The starting design was an antibody Fv against a DUF1858 domain-containing protein. It sat across a largely helical surface, with the heavy chain making most of the contacts.

Target: MKVTEKTTLKKILNKKNVEEILAKNGVPCLSCPMAQFEIDKLEIGEVCKMYDLDLEKILKELNLPDGRRVKNNG

Starting design: VH: QVQLQQSGPEVVKPGASVKMSCKASGYTFTSGNLHWVRQKPGQGLDWIGYILPINGLADYDEKFKGKATLTSDTSTSTAYMELSSLRSEDTAVYYCARPIERLISTAIFAYWGQGTLVTVSS VL: DIVMTQSPDSLAVSLGERVTMNCKSSQSLLYSGDGKNYLAWYQQKPGQSPKLLIYWGSTRASGVPDRFSGSGSGTDFTLTISSVQAEDVAVYYCQQFYSGITFGGGTKLEIK

In silico complex, binder last:
Amino acid sequence: MKVTEKTTLKKILNKKNVEEILAKNGVPCLSCPMAQFEIDKLEIGEVCKMYDLDLEKILKELNLPDGRRVKNNG
Amino acid sequence: QVQLQQSGPEVVKPGASVKMSCKASGYTFTSGNLHWVRQKPGQGLDWIGYILPINGLADYDEKFKGKATLTSDTSTSTAYMELSSLRSEDTAVYYCARPIERLISTAIFAYWGQGTLVTVSS
Amino acid sequence: DIVMTQSPDSLAVSLGERVTMNCKSSQSLLYSGDGKNYLAWYQQKPGQSPKLLIYWGSTRASGVPDRFSGSGSGTDFTLTISSVQAEDVAVYYCQQFYSGITFGGGTKLEIK
Repeated sequence: MKVTEKTTLKKILNKKNVEEILAKNGVPCLSCPMAQFEIDKLEIGEVCKMYDLDLEKILKELNLPDGRRVKNNG
Repeated sequence: QVQLQQSGPEVVKPGASVKMSCKASGYTFTSGNLHWVRQKPGQGLDWIGYILPINGLADYDEKFKGKATLTSDTSTSTAYMELSSLRSEDTAVYYCARPIERLISTAIFAYWGQGTLVTVSS
Repeated sequence: DIVMTQSPDSLAVSLGERVTMNCKSSQSLLYSGDGKNYLAWYQQKPGQSPKLLIYWGSTRASGVPDRFSGSGSGTDFTLTISSVQAEDVAVYYCQQFYSGITFGGGTKLEIK
């Protein structure tokens, strides 16, 4: 699934290995109790505006294939 | 400095609707959410619901669905609550409140409006 | 729905006395993922809006005097005022934000 600025947080959390990417980029905890209250109402683009985060960077990282597809051996 | 300024008191008859406001200042209105809380005379606090000003979506405690409607106007940094089909038991002070942080995952209400008294009188 | 039960409903104490009041939730408010209790305390003085006192069960909010402290974990929480002052006359509410948002019924503090 391709993640865009319109992708809901709930759909993003269905992808593998996304929690670490989100935390590294300053997105609040999305698996915490109160987050379940709002994750189906917020799009990643909106969250980035709310927290002044780099949407383009986050989207790029969320759309990278798994580590086997992206070889970064210098 | 975060401030929430609410509209003045309302006296209305049963069956009427009322729309009250909560004007926010001292922070970026779309960077957080805003909650509403009811307090009946001499009673405790009841959470009503919240709105996300970034996109205008809201959600409500079950007992207020169909009674309360939350909206916002980002151009004026103002949230609104409309209460419909008012009855005498809706007489209360209504507060808007904002969480301590801009985090979407917290409901720790550090900032409160001064409250709007709604009196439903026949 | 998580039910919050406060006790006592009211109490009257002399200035300078130590006061404790209790808050019990119908289910645990401790989230194992972050180790935090999703519990806050508010003070409401007559004619005023609620004021945040304590959050995460024991963290004192900015500007709140040291005489206020929160303790407890899981389902049982306590607000303590170590030496009651005249300005502490208020109703005190606990609030959970683990699942939905609910408040306790309040404890009214009066000075004898």

Numbering is sequential along each chain, and residues without a chain label belong to the target. The heavy-chain CDR-H2 loop covered F37, E38, K41 and E46, while CDR-H3 reached P28, L42 and Y51. The light-chain loops gathered around P33 and M34. All structures, gains, losses and neutral results here were computed, not measured.

## Step 1

Heavy-chain N33T + S105G + light-chain Y31W replaced, respectively, a hydrogen-bond partner of E38, a serine against M34 and A35, and a tyrosine bonded to the target's S31 backbone. The set was predicted to be tolerated, without benefit, and was not kept. Tryptophan spread over C29 and S31 to P33, perhaps offsetting the lost hydrogen bonds.

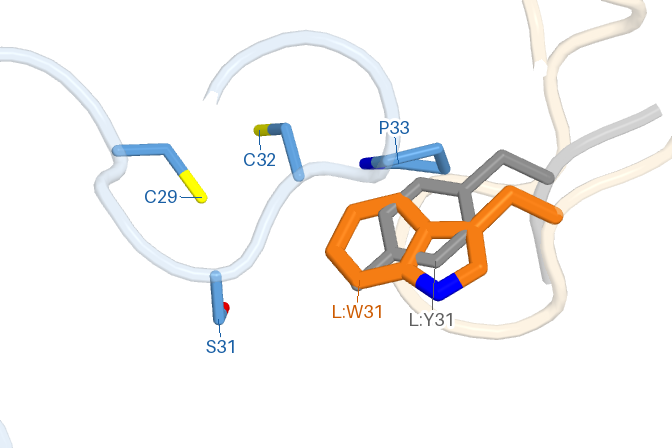
Light-chain Y31W beside target C29, S31, C32 and P33, with the old side chain gray, the new one orange and the target blue. These views use one predicted model apiece and draw its polar contacts as dashes; the description keeps to bonds found in a majority of the models.

## Step 2

Heavy-chain S31L + L57W enlarged residues resting on M50 and K41. This was predicted to destabilize the complex severely. Both retained their partners, but heavy-chain L52 lost K41 and heavy-chain L103 lost P28, suggesting that the bulk disturbed packing elsewhere.

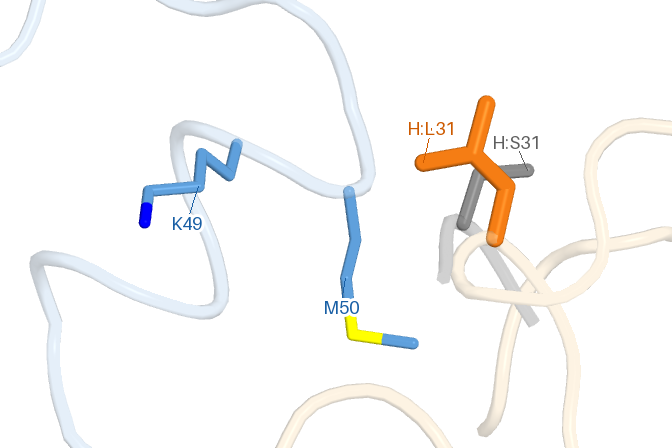
Heavy-chain S31L near target K49 and M50.

## Step 3

Heavy-chain R102K + L103F changed an arginine bonded to the M50 backbone and a leucine against P28 and Y51. The predicted effect was neutral, so the starting design stayed. Lysine leaned on Y51, and phenylalanine preserved the P28 contact and a backbone bond to Y51, apparently an even trade.

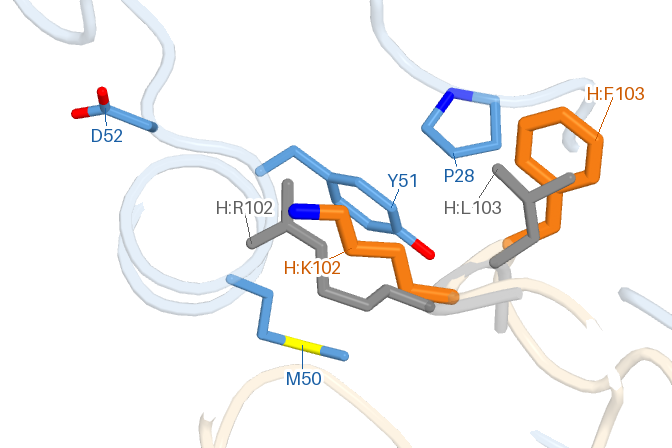
Heavy-chain R102K + L103F with target P28, M50, Y51 and D52.

## Step 4

Heavy-chain L57K + L103Y + light-chain Y31W altered the leucine on K41, the leucine on P28 and Y51, and the tyrosine over C32 and P33. Predicted to stabilize the complex, the combination became the best design so far. Lysine and the new tyrosine kept the leucines' packing partners, while tryptophan extended to C29. Its broader ring may have helped, although it had brought no net gain with different companions in step 1.

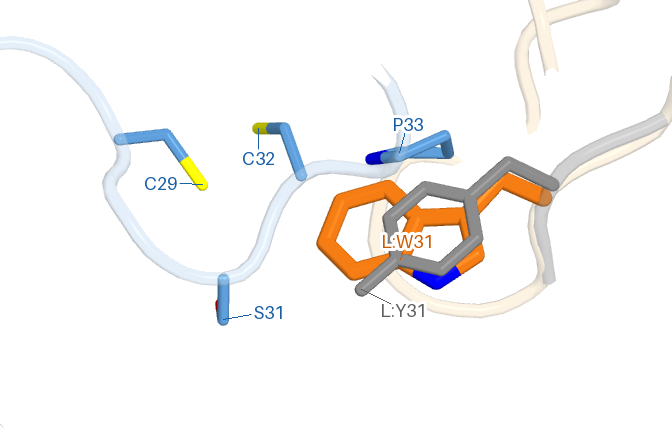
Light-chain Y31W against target C29, S31, C32 and P33.

## Step 5

In heavy-chain R102F + S105K + light-chain Y98V, the arginine had bonded to Y51 through its backbone, the serine had grazed M34 and E38, and the tyrosine had covered P33. The result was predicted to be very damaging. Phenylalanine scarcely reached Y51, lysine pressed on C32, and light-chain W31 lost C29. The long lysine may have crowded that loop.

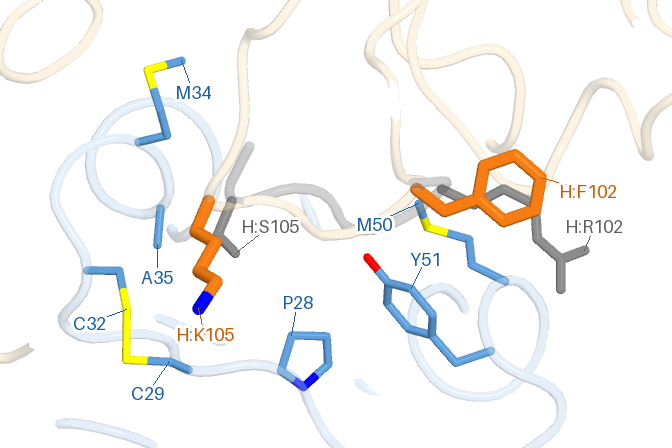
Heavy-chain R102F + S105K among target P28, C29, C32, M34 and Y51.

## Step 6

Heavy-chain S31L + Y50L + N55Y replaced a serine near M50, a tyrosine bonded to the F37 backbone, and an asparagine bonded to E46 and the K41 backbone. A large destabilization was predicted. The pose shifted, heavy-chain L50 found no stable partner, and the new tyrosine merely lay against E46. Losing those anchoring hydrogen bonds probably contributed.

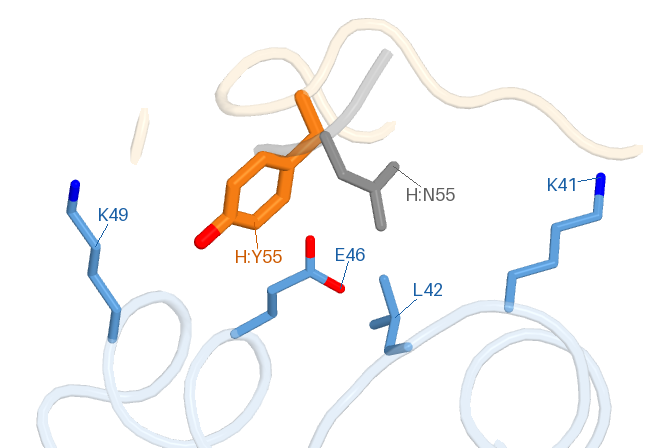
Heavy-chain N55Y near target K41, L42, E46 and K49.

## Step 7

Heavy-chain Y103L + S105N + light-chain F97I changed the tyrosine on P28 and Y51, the loosely engaged serine, and a phenylalanine on M34. These were predicted to be tolerated but offered no gain. Asparagine bonded to the C29 backbone and, through its own backbone, to E38, possibly compensating for lost P28 packing.

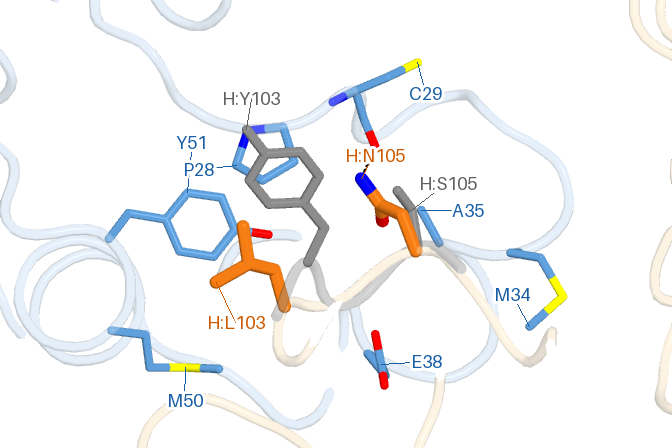
Heavy-chain Y103L + S105N with target P28, C29, E38 and Y51.

## Step 8

Heavy-chain Y50D + D59Y exchanged the tyrosine against F37 and E38 and the aspartate salt-bridged to K41. The pair was predicted to destabilize the complex strongly. The new tyrosine reached F37, but the salt bridge vanished and the new aspartate sat near E38. Replacing an attraction with a likely repulsion would account for the cost.

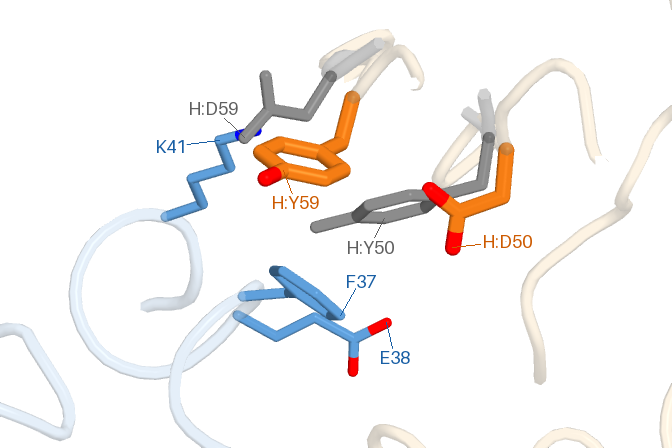
Heavy-chain Y50D + D59Y facing target F37, E38 and K41.

## Step 9

Heavy-chain I104F + light-chain Y38F + F97P replaced an isoleucine against E38 and L42 and the rings on P33 and M34. This was predicted to be damaging. Heavy-chain F104 reached deep toward L9, L30 and V47, but heavy-chain Y50 lost E38 and heavy-chain Y103 lost Y51. The deeper insertion may have unseated its neighbours, though proline could also have distorted CDR-L3.

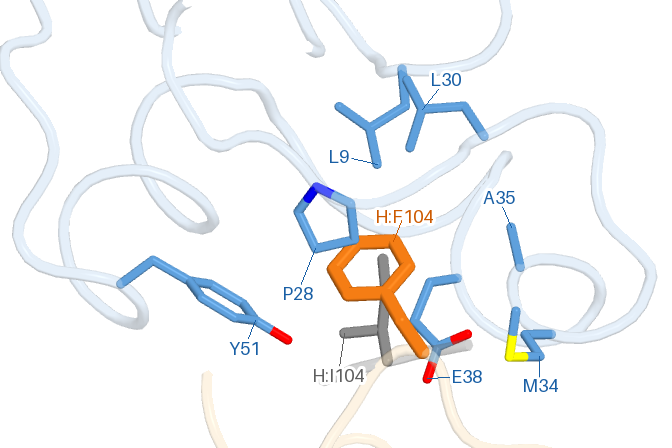
Heavy-chain I104F among target L9, P28, L30, A35, E38 and Y51.

## Step 10

Heavy-chain S31D + light-chain G100L changed a serine that skimmed M50 and a glycine that skimmed M34 and F37. Predicted stability hardly moved, and neither was kept. Leucine gained packing on F37 while heavy-chain I104 lost it on E38, changes that may have cancelled.

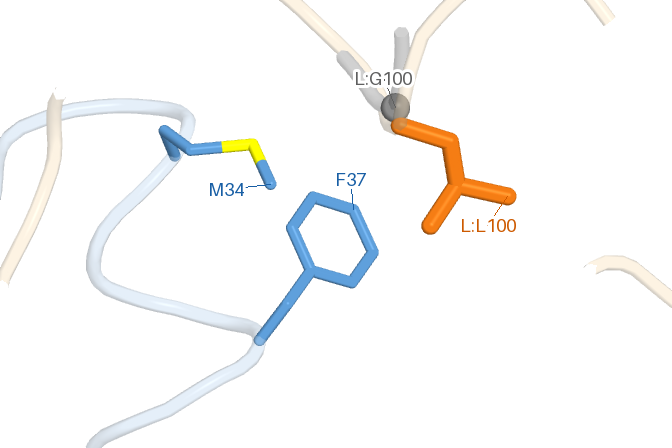
Light-chain G100L beside target M34 and F37.

## Step 11

Heavy-chain Y103H + light-chain Y38Q replaced two tyrosines, one on P28 and Y51, the other on P33. Together they were predicted to destabilize the complex. Glutamine still met P33, but histidine only brushed Y51, and light-chain F97 lost M34. Smaller, more polar side chains probably covered these nonpolar patches less well.

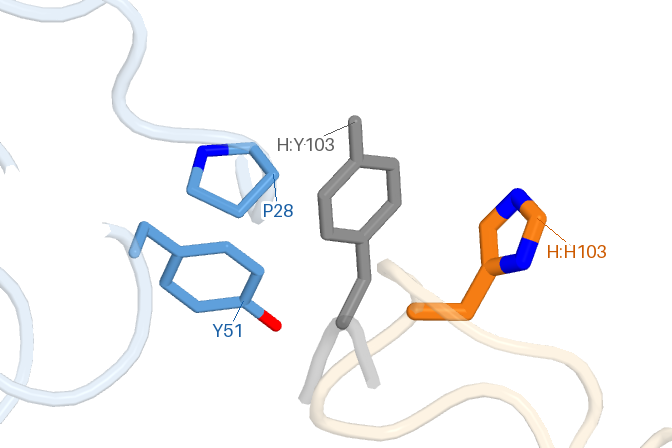
Heavy-chain Y103H near target P28 and Y51.

## Step 12

Heavy-chain S31D + I54L + Y103F altered the serine near M50, an isoleucine spanning E46, K49 and M50, and the tyrosine on P28 and Y51. The predicted effect was damaging. Leucine no longer reached K49, and phenylalanine traded P28 for M50. Since the aspartate had been tolerated in step 10, those packing changes seemed the likelier cause.

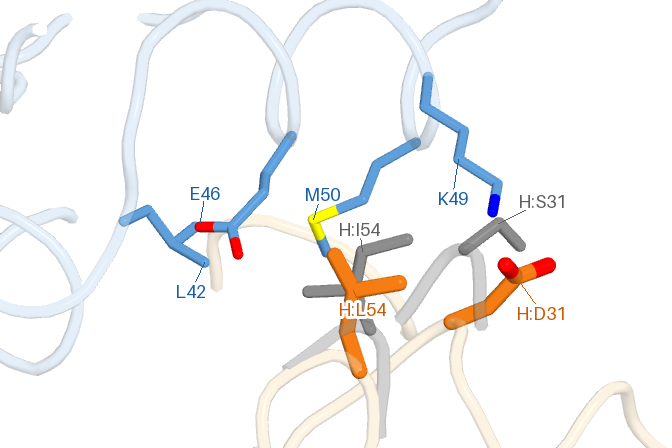
Heavy-chain S31D + I54L with target L42, E46, K49 and M50.

## Step 13

Heavy-chain L52F + A107P + light-chain G100L replaced a leucine on L42 and two small residues at the edge of M34. The set was predicted to be advantageous and became the best design so far. Phenylalanine spanned F37, E38, K41, L42 and M50, proline met F37, and the new leucine's backbone bonded to Q36. The ring's wider coverage plausibly outweighed the lost bond from heavy-chain N33 to E38, though its contribution was not isolated.

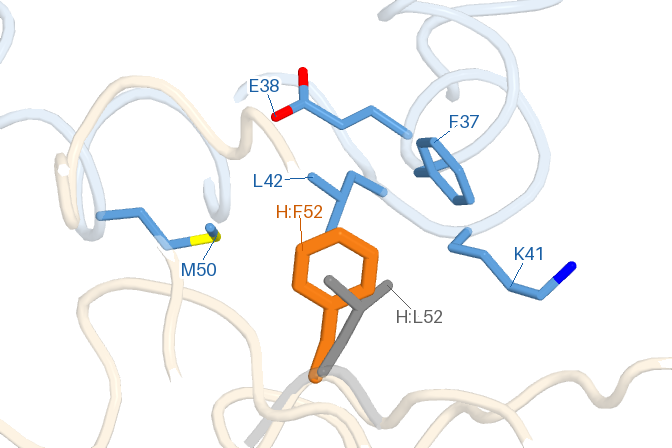
Heavy-chain L52F against target F37, E38, K41, L42 and M50.

## Step 14

Heavy-chain E101T + S105G changed a glutamate with no lasting target contact and a serine hydrogen-bonded to E38. This pair was predicted to stabilize the complex and was carried forward. Glycine bonded to E38 through its backbone, heavy-chain N33 regained E38, and heavy-chain R102 bonded to the M50 backbone. Glycine may have let the loop settle. Threonine made no steady contact, but removing a negative charge could have mattered indirectly.

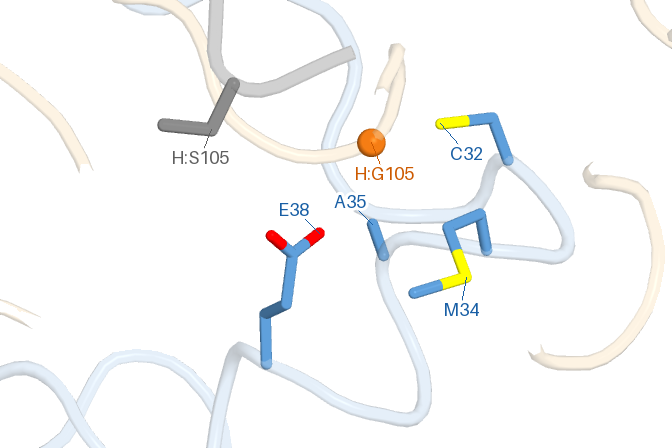
Heavy-chain S105G near target C32, M34, A35 and E38, with the old binder laid onto the new pose.

## Step 15

Heavy-chain N33Y + I104P + light-chain L100G replaced the asparagine bonded to E38, the isoleucine on L30 and E38, and the leucine now on F37. Severe destabilization was predicted. Tyrosine still bonded to E38, but heavy-chain Y50 and F52 both lost their packing there, suggesting crowding. Proline, which lacks an amide hydrogen, did not retain isoleucine's backbone bond to Y51, and glycine gave up F37.

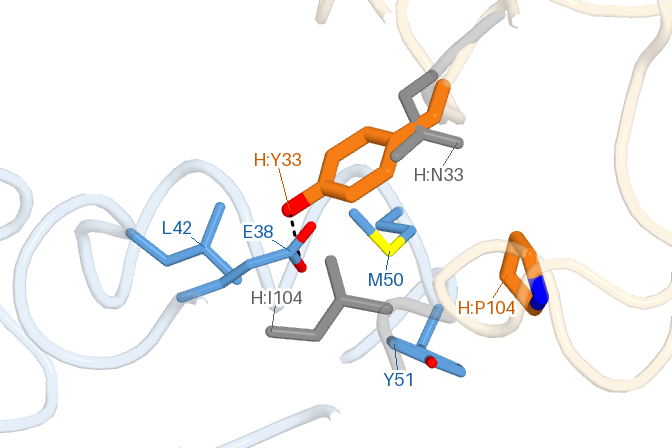
Heavy-chain N33Y + I104P near target E38, L42, M50 and Y51, with the old binder laid onto the new pose.

## Step 16

Heavy-chain R102Y + light-chain F97Y changed an arginine engaging M50, Y51 and D52 and a phenylalanine now just grazing M34. The pair was predicted to be tolerated, with no advantage, and was set aside. Heavy-chain Y102 kept only the Y51 packing, so the salt bridge to D52 appeared dispensable. Heavy-chain S31 took over the bond to the M50 backbone.

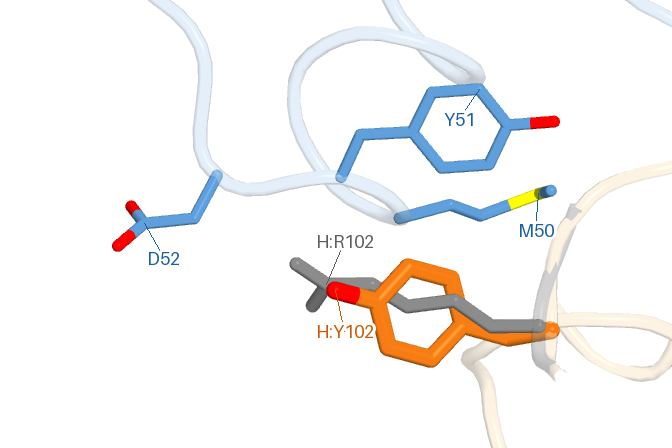
Heavy-chain R102Y beside target M50, Y51 and D52.

## Step 17

Heavy-chain F52T + G105S + light-chain Y98F replaced the ring spanning E38, K41, L42 and M50, the glycine bonded to E38, and the tyrosine on P33. This was predicted to be highly damaging. Threonine hardly reached L42, serine lost the E38 bond, and a light-chain backbone bond to M34 disappeared. Serine had been workable earlier, so the missing ring was the leading suspect.

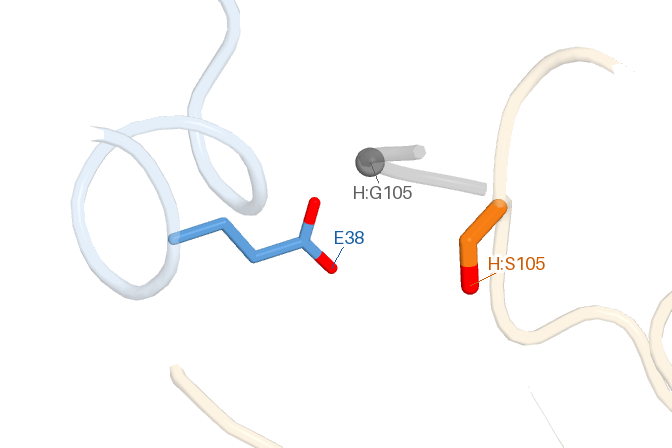
Heavy-chain G105S beside target E38, with the old binder laid onto the new pose.

## Step 18

Heavy-chain N55R + R102Y + I104V changed the asparagine bridging K41 and E46, the arginine paired with D52, and the isoleucine on L30 and E38. The combination was predicted to destabilize the complex greatly. The new arginine formed salt bridges with E43 and E46 but lacked the K41 backbone bond, valine fell short of L30, and tyrosine only skimmed M50 and Y51. Added charge pairs apparently could not replace a close fit.

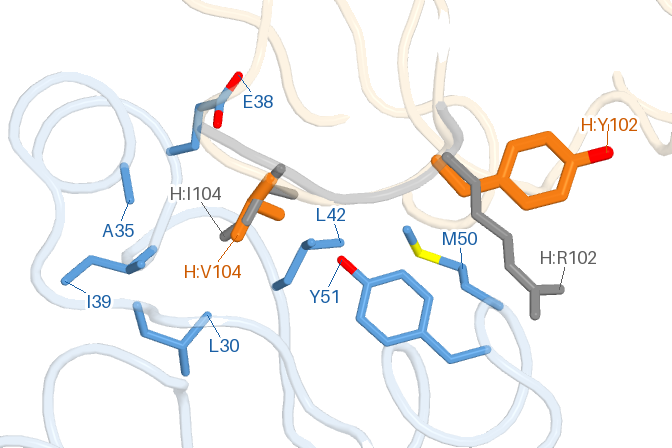
Heavy-chain R102Y + I104V among target L30, E38, L42, M50 and Y51.

## The final design

The best design overall came from step 14 and was predicted to form a far more stable complex than the start. It carried heavy-chain L52F + L57K + E101T + L103Y + S105G + A107P and light-chain Y31W + G100L.

Final design: VH: QVQLQQSGPEVVKPGASVKMSCKASGYTFTSGNLHWVRQKPGQGLDWIGYIFPINGKADYDEKFKGKATLTSDTSTSTAYMELSSLRSEDTAVYYCARPITRYIGTPIFAYWGQGTLVTVSS VL: DIVMTQSPDSLAVSLGERVTMNCKSSQSLLWSGDGKNYLAWYQQKPGQSPKLLIYWGSTRASGVPDRFSGSGSGTDFTLTISSVQAEDVAVYYCQQFYSLITFGGGTKLEIK

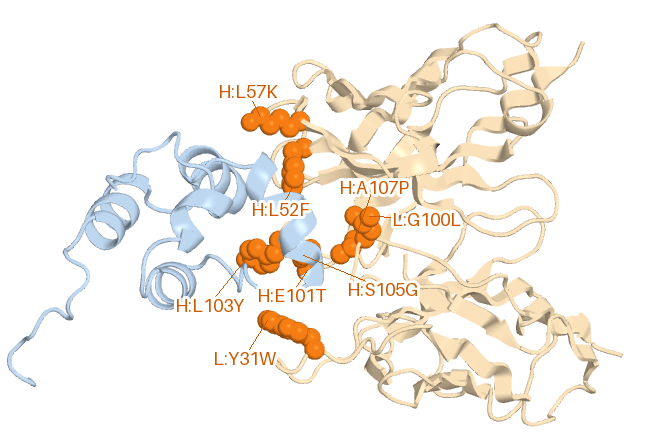
The final complex, with the target pale blue, the binder pale orange and side chains that differ from the start as orange spheres.

Because substitutions always came in groups, preferences at single positions remain inferences. The predictions favored a precise polar grip on E38, K41 and E46 from heavy-chain N33, N55 and D59, alongside aromatic heavy-chain Y50 and F52 and branched heavy-chain I54. In CDR-H3 they favored heavy-chain Y103 over P28 and Y51, medium-sized heavy-chain I104 reaching L30, and heavy-chain G105 offering its backbone to E38. Around P33 they favored the rings of light-chain W31, Y38 and Y98, with heavy-chain P107 and light-chain L100 giving nonpolar cover to M34 and F37.

Heavy-chain position 102 and light-chain position 97 accepted some variety. The predictions went against designs that put an acid beside E38, gave up the CDR-H2 hydrogen bonds, reshaped heavy-chain I104, or placed leucine at heavy-chain 31 or lysine at heavy-chain 105. Neither deeper packing nor extra salt bridges rescued designs that disturbed the surrounding fit.